The binder covers a mostly helical surface of the YjcQ protein, where stretches from the two ends of the target's chain offer nonpolar side chains bordered by charged ones. It is a 79-residue minibinder that meets this surface with two helices.

Target sequence: MARDDMHVIMYTILKYLYECLKSGIDPDPLKFSAEALGINERYWTAIVADLANRGYIRGVVVVHKPSGDVVQVVNPSVTIEGVEFMMENSMMQKALDFVKEAKSAIPFV

Starting binder sequence: SSPEEILAAELLELRLIEKLATLVMKLMVDEELAYAMKKTSSEKEKERLRKKYAAIKEMQAAVIKERAERDRAEILANH

Here is the predicted structure of the unmutated complex.
């Protein structure tokens, strides 16, 4: 569970929410669930709670239970701080360059 | 940092970029599929679109992997 892997998951969630915001589409929590991202539930909970605690996302509630933290996703959205955090990182920009190449080579038409 | 440490860091970063690109691509393809499916009420057409976009997803994943393999080769060649 290296820091770099955590950032990949964080950026993926932030990017998804940002695209939903730009498109005027309500985010689907199943698109960024632990299963969708290929990670275990405790790791997912920690990441989402950290994003909310840092002010990078809104619309999630962290419930602290004796058995561990639980995250309830209500109306998730990315904040300006979350967008800036994502966009300041060169890893995201390089990844988007890969996606752009793929879309150019294999278009939706 | 030693040449070996710099190489390891570059290769790690590339692996993470590939993983991030693949995850982001899959989300963006799914978003395009959802948009396309909104334009029809036909369940037969929706199933055709699901199959088409699943194939696009696989093909775009291959392009991302090939790009990462090329970049890896360049990093190793410059070592």

All structures here are computed, as is every verdict on whether binding rises, falls or holds; nothing is measured. Each step makes substitutions in the parent, the best binder so far, and they are carried forward only if the variant ranks above it.

Q: Binder I17, in the first helix, touches target K94, A95 and F98, while R70, in the second, forms a salt bridge with target E101. Do I17Y and R70K leave predicted binding intact?

A: Yes, essentially untouched. Y17 lies against target M91 and K94, and K70 has no steady partner. Binder E13 loses its salt bridge to target K94, while binder E31 gains a hydrogen bond to target S23. Gains and losses may cancel, and the parent stays.

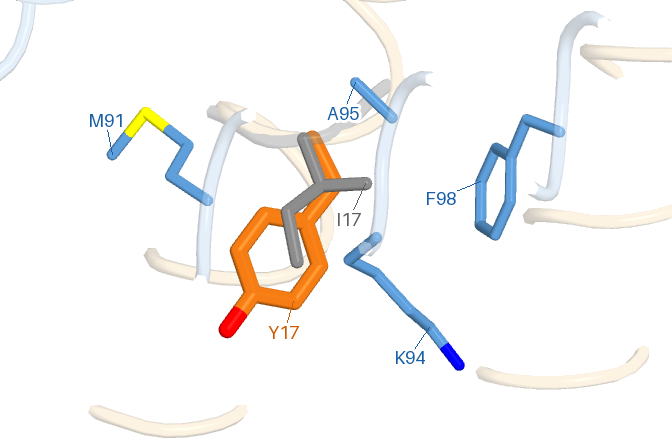
I17Y beside target M91, K94, A95 and F98, with the old side chain gray, the new one orange and target residues blue. Each close-up shows one of several predicted models, with close polar atoms joined by dashes; the text counts only contacts that most of the models share.

Q: In the binder's first helix, A21 sits against target A95 and F98, and M28 grazes target V99. Could A21W with M28Y cost the binder some of its grip?

A: Yes, the predicted grip loosens sharply. No reliable bound arrangement emerges. Tryptophan may be too large for the space alanine occupies, though M28Y could share the blame.

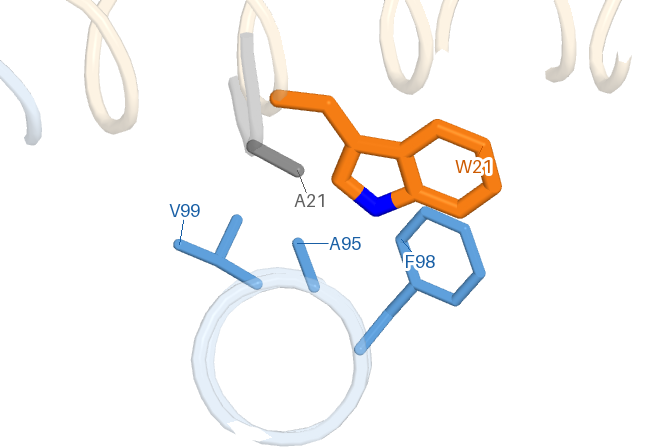
A21W with target A95, F98 and V99.

Q: Binder R67, in the second helix, rests on target F98 and E101 and forms salt bridges with D97 and E101. Would R67I be a gain or a loss for binding?

A: Neither one, by prediction. Isoleucine gives up the salt bridges but still touches target F98 and E101, which suggests that the charge is dispensable here. The substitution is not kept.

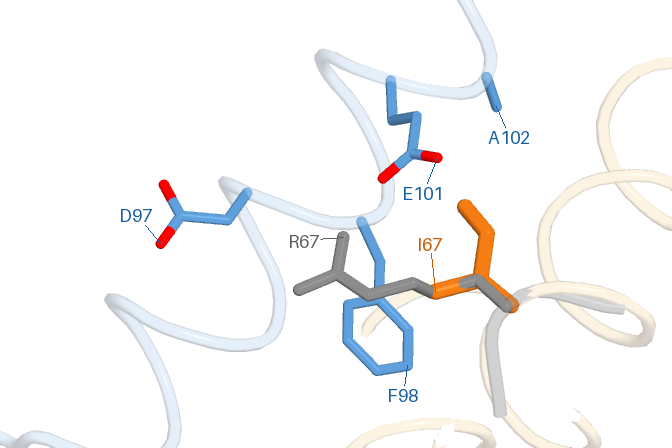
R67I with target D97, F98, E101 and A102.

Q: Binder A21 presents only a methyl group to target A95 and F98. Does A21V leave binding intact?

A: Yes, modelled binding is about the same, so the parent stays. Valine meets the same target residues, while binder L14 and I64 lose touch with target F98. A little extra volume seems to fit without adding anything overall.

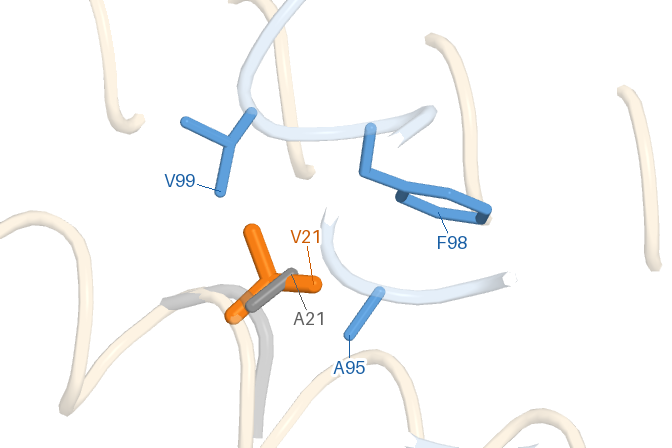
A21V with target A95, F98 and V99.

Q: Binder L16, in the first helix, contacts target D4, D5, V8 and M91, and I64, in the second, contacts target F98 and A102. Could L16V with I64S weaken the grip?

A: Yes, the computed grip loosens greatly. The variant cannot be placed on the target with confidence. Valine shortens one nonpolar side chain and serine makes the other small and polar, so both helices may lose support.

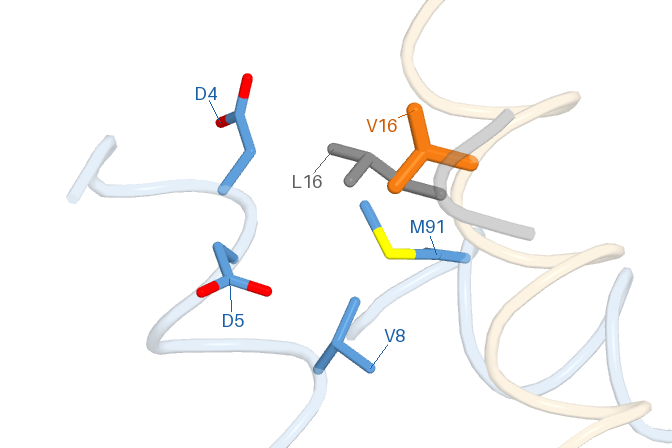
L16V, laid onto the parent's pose, with target D4, D5, V8 and M91.

Q: Binder A21 faces target A95 and F98, and M59, in the second helix, leans on target I106. Would A21Q with M59W be a gain or a loss?

A: A large predicted loss. There is no trustworthy complex to inspect. Glutamine would bring a longer, polar side chain into a snug nonpolar spot, but its effect cannot be separated from that of the bulky tryptophan.

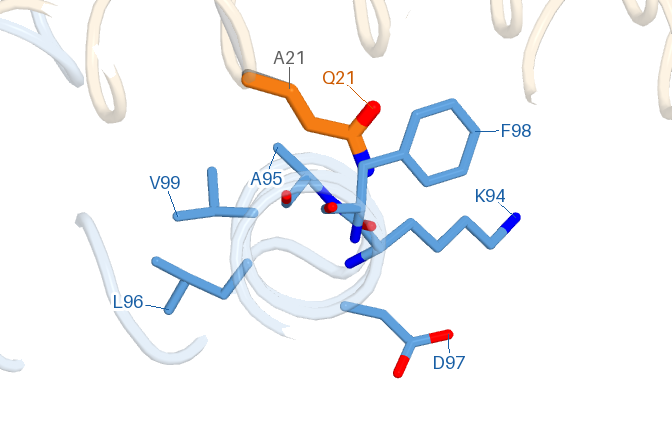
A21Q, laid onto the parent's pose, with target K94 through V99.

Q: In the binder's first helix, L23 touches target T12, and E31 lies near the like charge of target E19. Do L23T and E31Y leave binding intact?

A: No, they impair predicted binding. T23 still touches target T12 and Y31 reaches target S23 and I25, but binder L16 and K19 both come away from target V8. That loss may outweigh any relief of charge repulsion.

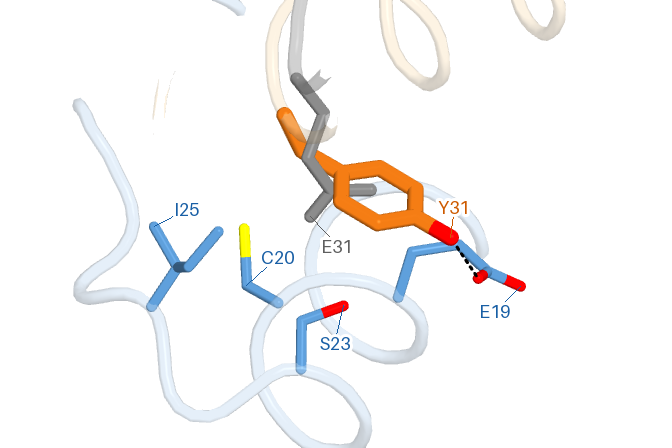
E31Y with target E19, C20, S23 and I25.

Q: Binder L16 lies among target D4, D5, V8 and M91, and Y53, in the second helix, meets target F108. Could L16R with Y53M cost some grip?

A: Yes, the modelled grip is far weaker, and no dependable placement is found. Arginine might seem suited to the aspartates, yet it may serve target V8 and M91 poorly. Removing the aromatic ring beside target F108 could also matter.

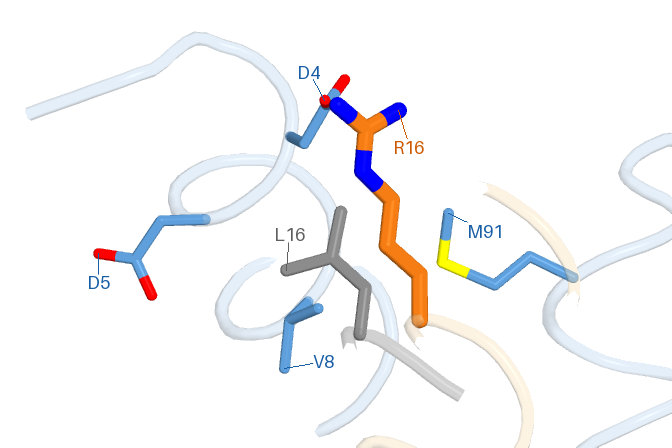
L16R, laid onto the parent's pose, with target D4, D5, V8 and M91.

Q: Binder L20, in the first helix, nestles among target V8, Y11, M91, M92 and A95. Would L20F be a gain or a loss?

A: A loss in predicted binding. Phenylalanine keeps most of these neighbours but trades target M91 for T12. The site joins both stretches of the target, and its shape probably suits a branched leucine better than a flat ring.

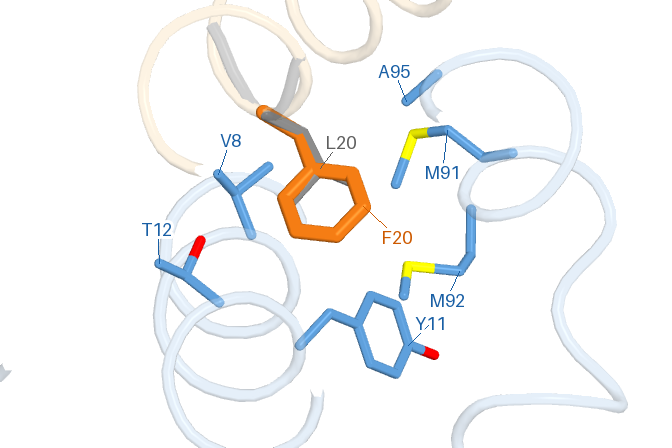
L20F with target V8, Y11, T12, M91, M92 and A95.

Q: In the binder's first helix, K19 forms a salt bridge with target D5 and touches V8, while V24 touches target K15. Do K19Y and V24Y leave binding intact?

A: No, computed binding suffers. Y19 keeps target V8 but loses the salt bridge. Y24 contacts target Y11, T12, K15 and M92 and makes a hydrogen bond to the Y11 backbone, while binder M25 and V63 part from target V99 and I106, respectively. The new contacts apparently do not repay those lost.

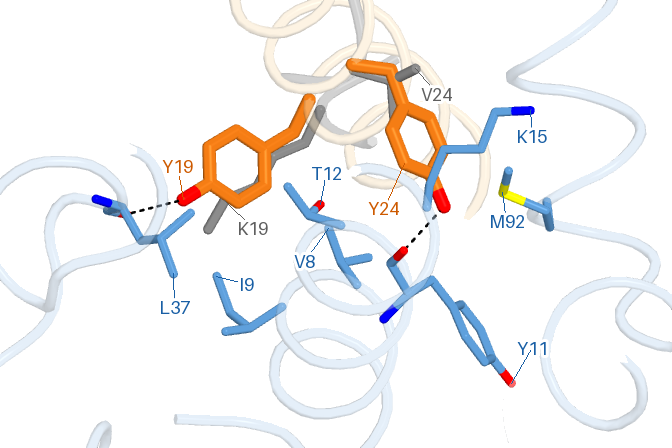
V24Y and K19Y with target residues including V8, Y11, T12, K15 and M92.

Q: Binder Y35, in the first helix, has no lasting contact with the target. Could Y35V cost the binder some of its grip?

A: No, the predicted grip tightens, and this variant becomes the parent. Valine makes no lasting contact either, and binder L16 newly touches target R3. The contacts do not explain the improvement.

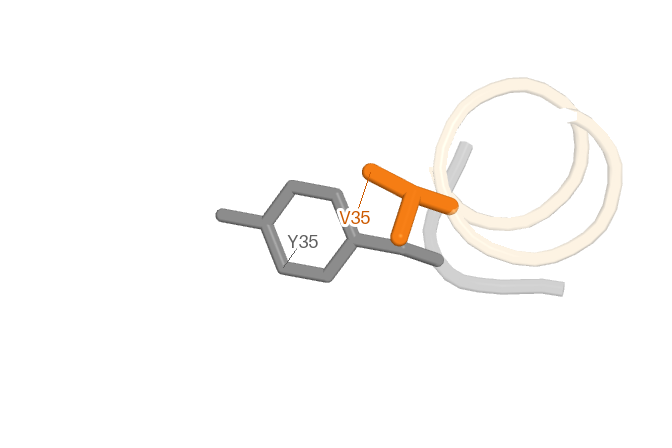
Y35V, with no target residue close enough to be drawn.

Q: In the parent, now carrying V35, D30 of the first helix forms a salt bridge with target K31. Would D30E be a gain or a loss?

A: Neither one, as modelled. Glutamate keeps the bridge, and binder L27 picks up contact with the same lysine. The flexible lysine can probably accommodate either length of acid. D30 stays.

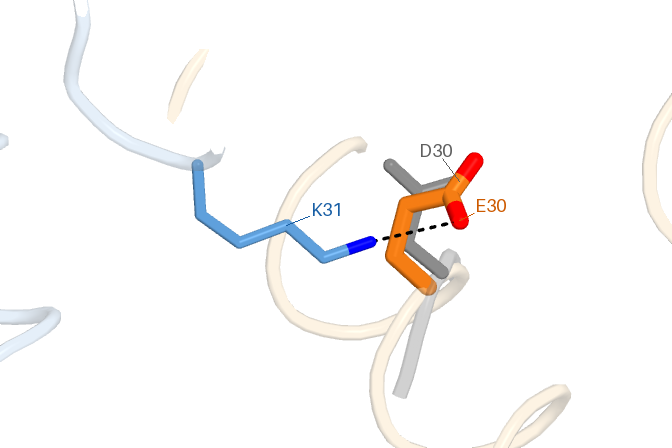
D30E with target K31.

Q: Binder A21 still rests against target A95 and F98. Does A21F leave binding intact?

A: No, it severely impairs predicted binding. The ring contacts target F98, V99 and A102 and leaves A95. Binder E32 gains a salt bridge to target K103, but binder L14, Y53 and I56 lose target F98, F108 and I106, respectively. Made alone, this substitution suggests that bulk at position 21 disturbs the wider fit, in keeping with the tolerated valine and the poor tryptophan and glutamine variants.

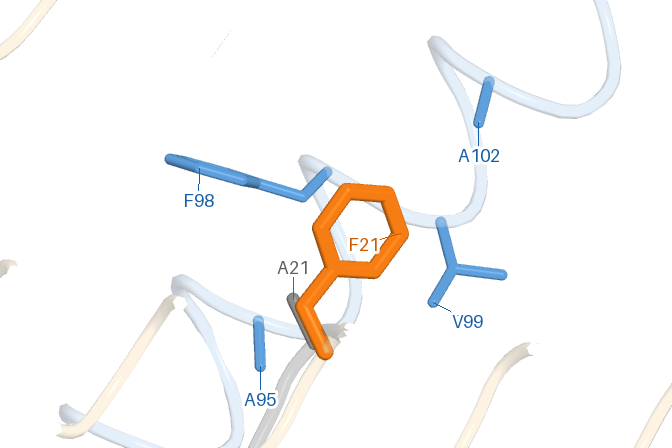
A21F with target A95, F98, V99 and A102.

Q: Binder L16 now touches target R3, D4, D5, V8 and M91, and binder K19 pairs with target D5 and touches V8. Could L16V with K19R loosen the grip?

A: Yes, the expected grip is much looser. V16 retains only target D4 and M91, and R19 keeps only the salt bridge. Neither reaches target V8, and binder L20 loses target M91. Preserving the charge pair seems not to make up for uncovering this nonpolar patch.

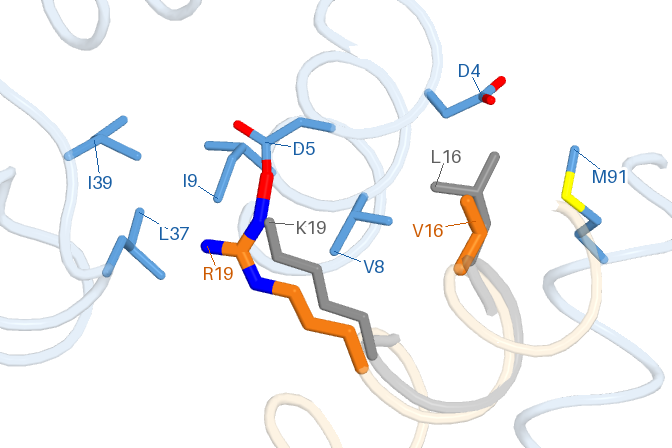
L16V and K19R with target residues including D4, D5, V8 and M91.

Q: In the binder's first helix, I17 contacts target K94, A95 and F98, and E32 lies against target F108. Would I17Y with E32Y be a gain or a loss?

A: A heavy loss by prediction, with no convincing bound structure. I17Y is tolerated alongside R70K, which casts suspicion on E32Y. That comparison involves a different parent, however, and neither substitution is tested alone.

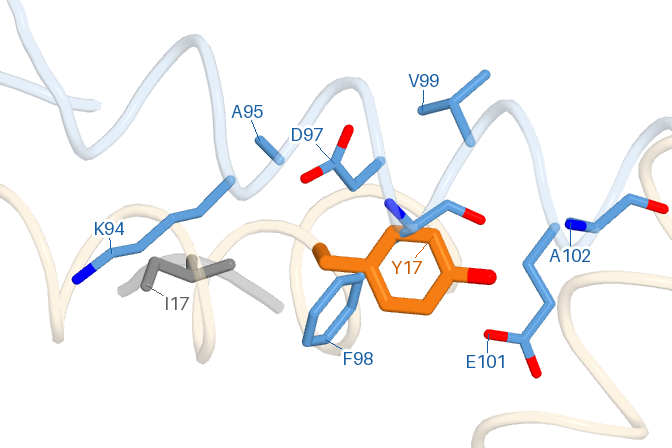
I17Y, laid onto the parent's pose, with target residues including K94, A95 and F98.

Q: Binder L23 touches target T12, and binder R67 rests on target F98 and forms a salt bridge with E101. Do L23I and R67M leave binding intact?

A: No, modelled binding falls steeply. Both new side chains keep the old neighbours, but the salt bridge goes, and binder L16, K19 and I56 lose target D5, V8 and I106, respectively. Since R67I is tolerated in the earlier parent, branching near the backbone at position 23 may be the trouble. Threonine shares that shape, though neither L23I nor L23T is tested alone.

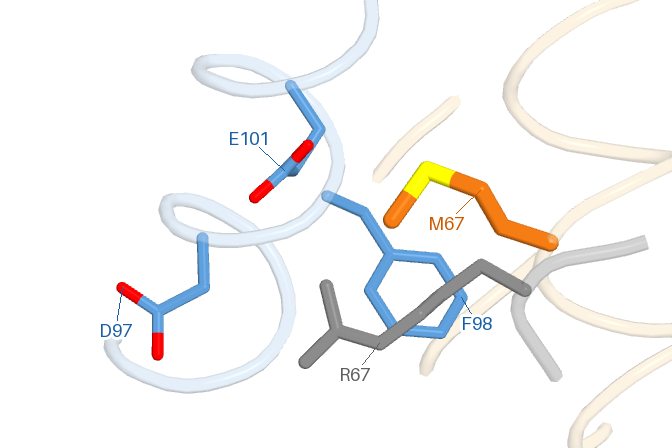
R67M with target D97, F98 and E101.

Q: Binder L16 contacts target R3, D4, D5, V8 and M91, while binder E31 only brushes target S23. Could L16H with E31V cost the binder some of its grip?

A: No, the predicted grip tightens greatly, and both substitutions are kept. H16 holds target D5, V8 and M91, V31 settles against target Y16 and E19, and binder M28 also reaches target E19. Histidine may suit a partly polar, partly nonpolar site, while valine removes a negative charge near a target glutamate and adds compact nonpolar surface. Either or both could be responsible.

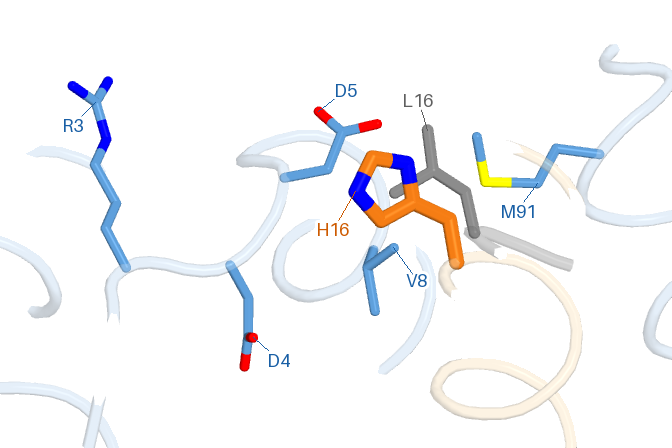
L16H with target R3, D4, D5, V8 and M91.

The best design overall carries L16H, E31V and Y35V. It is predicted to bind far better than the start, and its interface is modelled with confidence. In it, binder A34 and V35 both touch target I25.

Final binder sequence: SSPEEILAAELLELRHIEKLATLVMKLMVDVELAVAMKKTSSEKEKERLRKKYAAIKEMQAAVIKERAERDRAEILANH

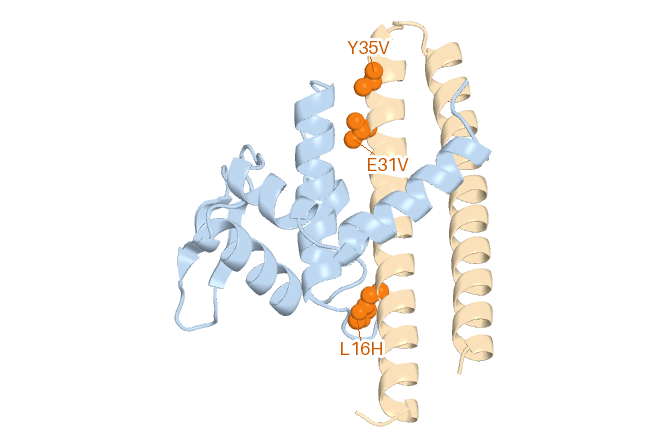
The whole final complex, with the target pale blue, the binder pale orange and side chains that differ from the start as orange spheres.

For this target, the predictions favor a first helix with a closely fitted nonpolar face: I17 and a small residue at 21 against target A95 and F98, and leucine at 20 among target V8, Y11, M91 and M92. They favor keeping target V8 covered by binder positions 16 and 19, histidine at 16 together with valine at 31, and valine over tyrosine at 35. Either acid serves at 30, opposite target K31.

On the binder's second helix, nonpolar M59, V63 and I64 together cover target F98, A102 and I106, Q60 makes a hydrogen bond to the target I106 backbone, and Y53 and I56 meet target F108. The salt bridges from binder positions 67 and 70 appear less important. The predictions argue against aromatic rings at binder positions 20 and 21 and, less certainly because the substitutions come in pairs, against valine or arginine at 16, threonine or isoleucine at 23, and tyrosine at 19, 24 or 32.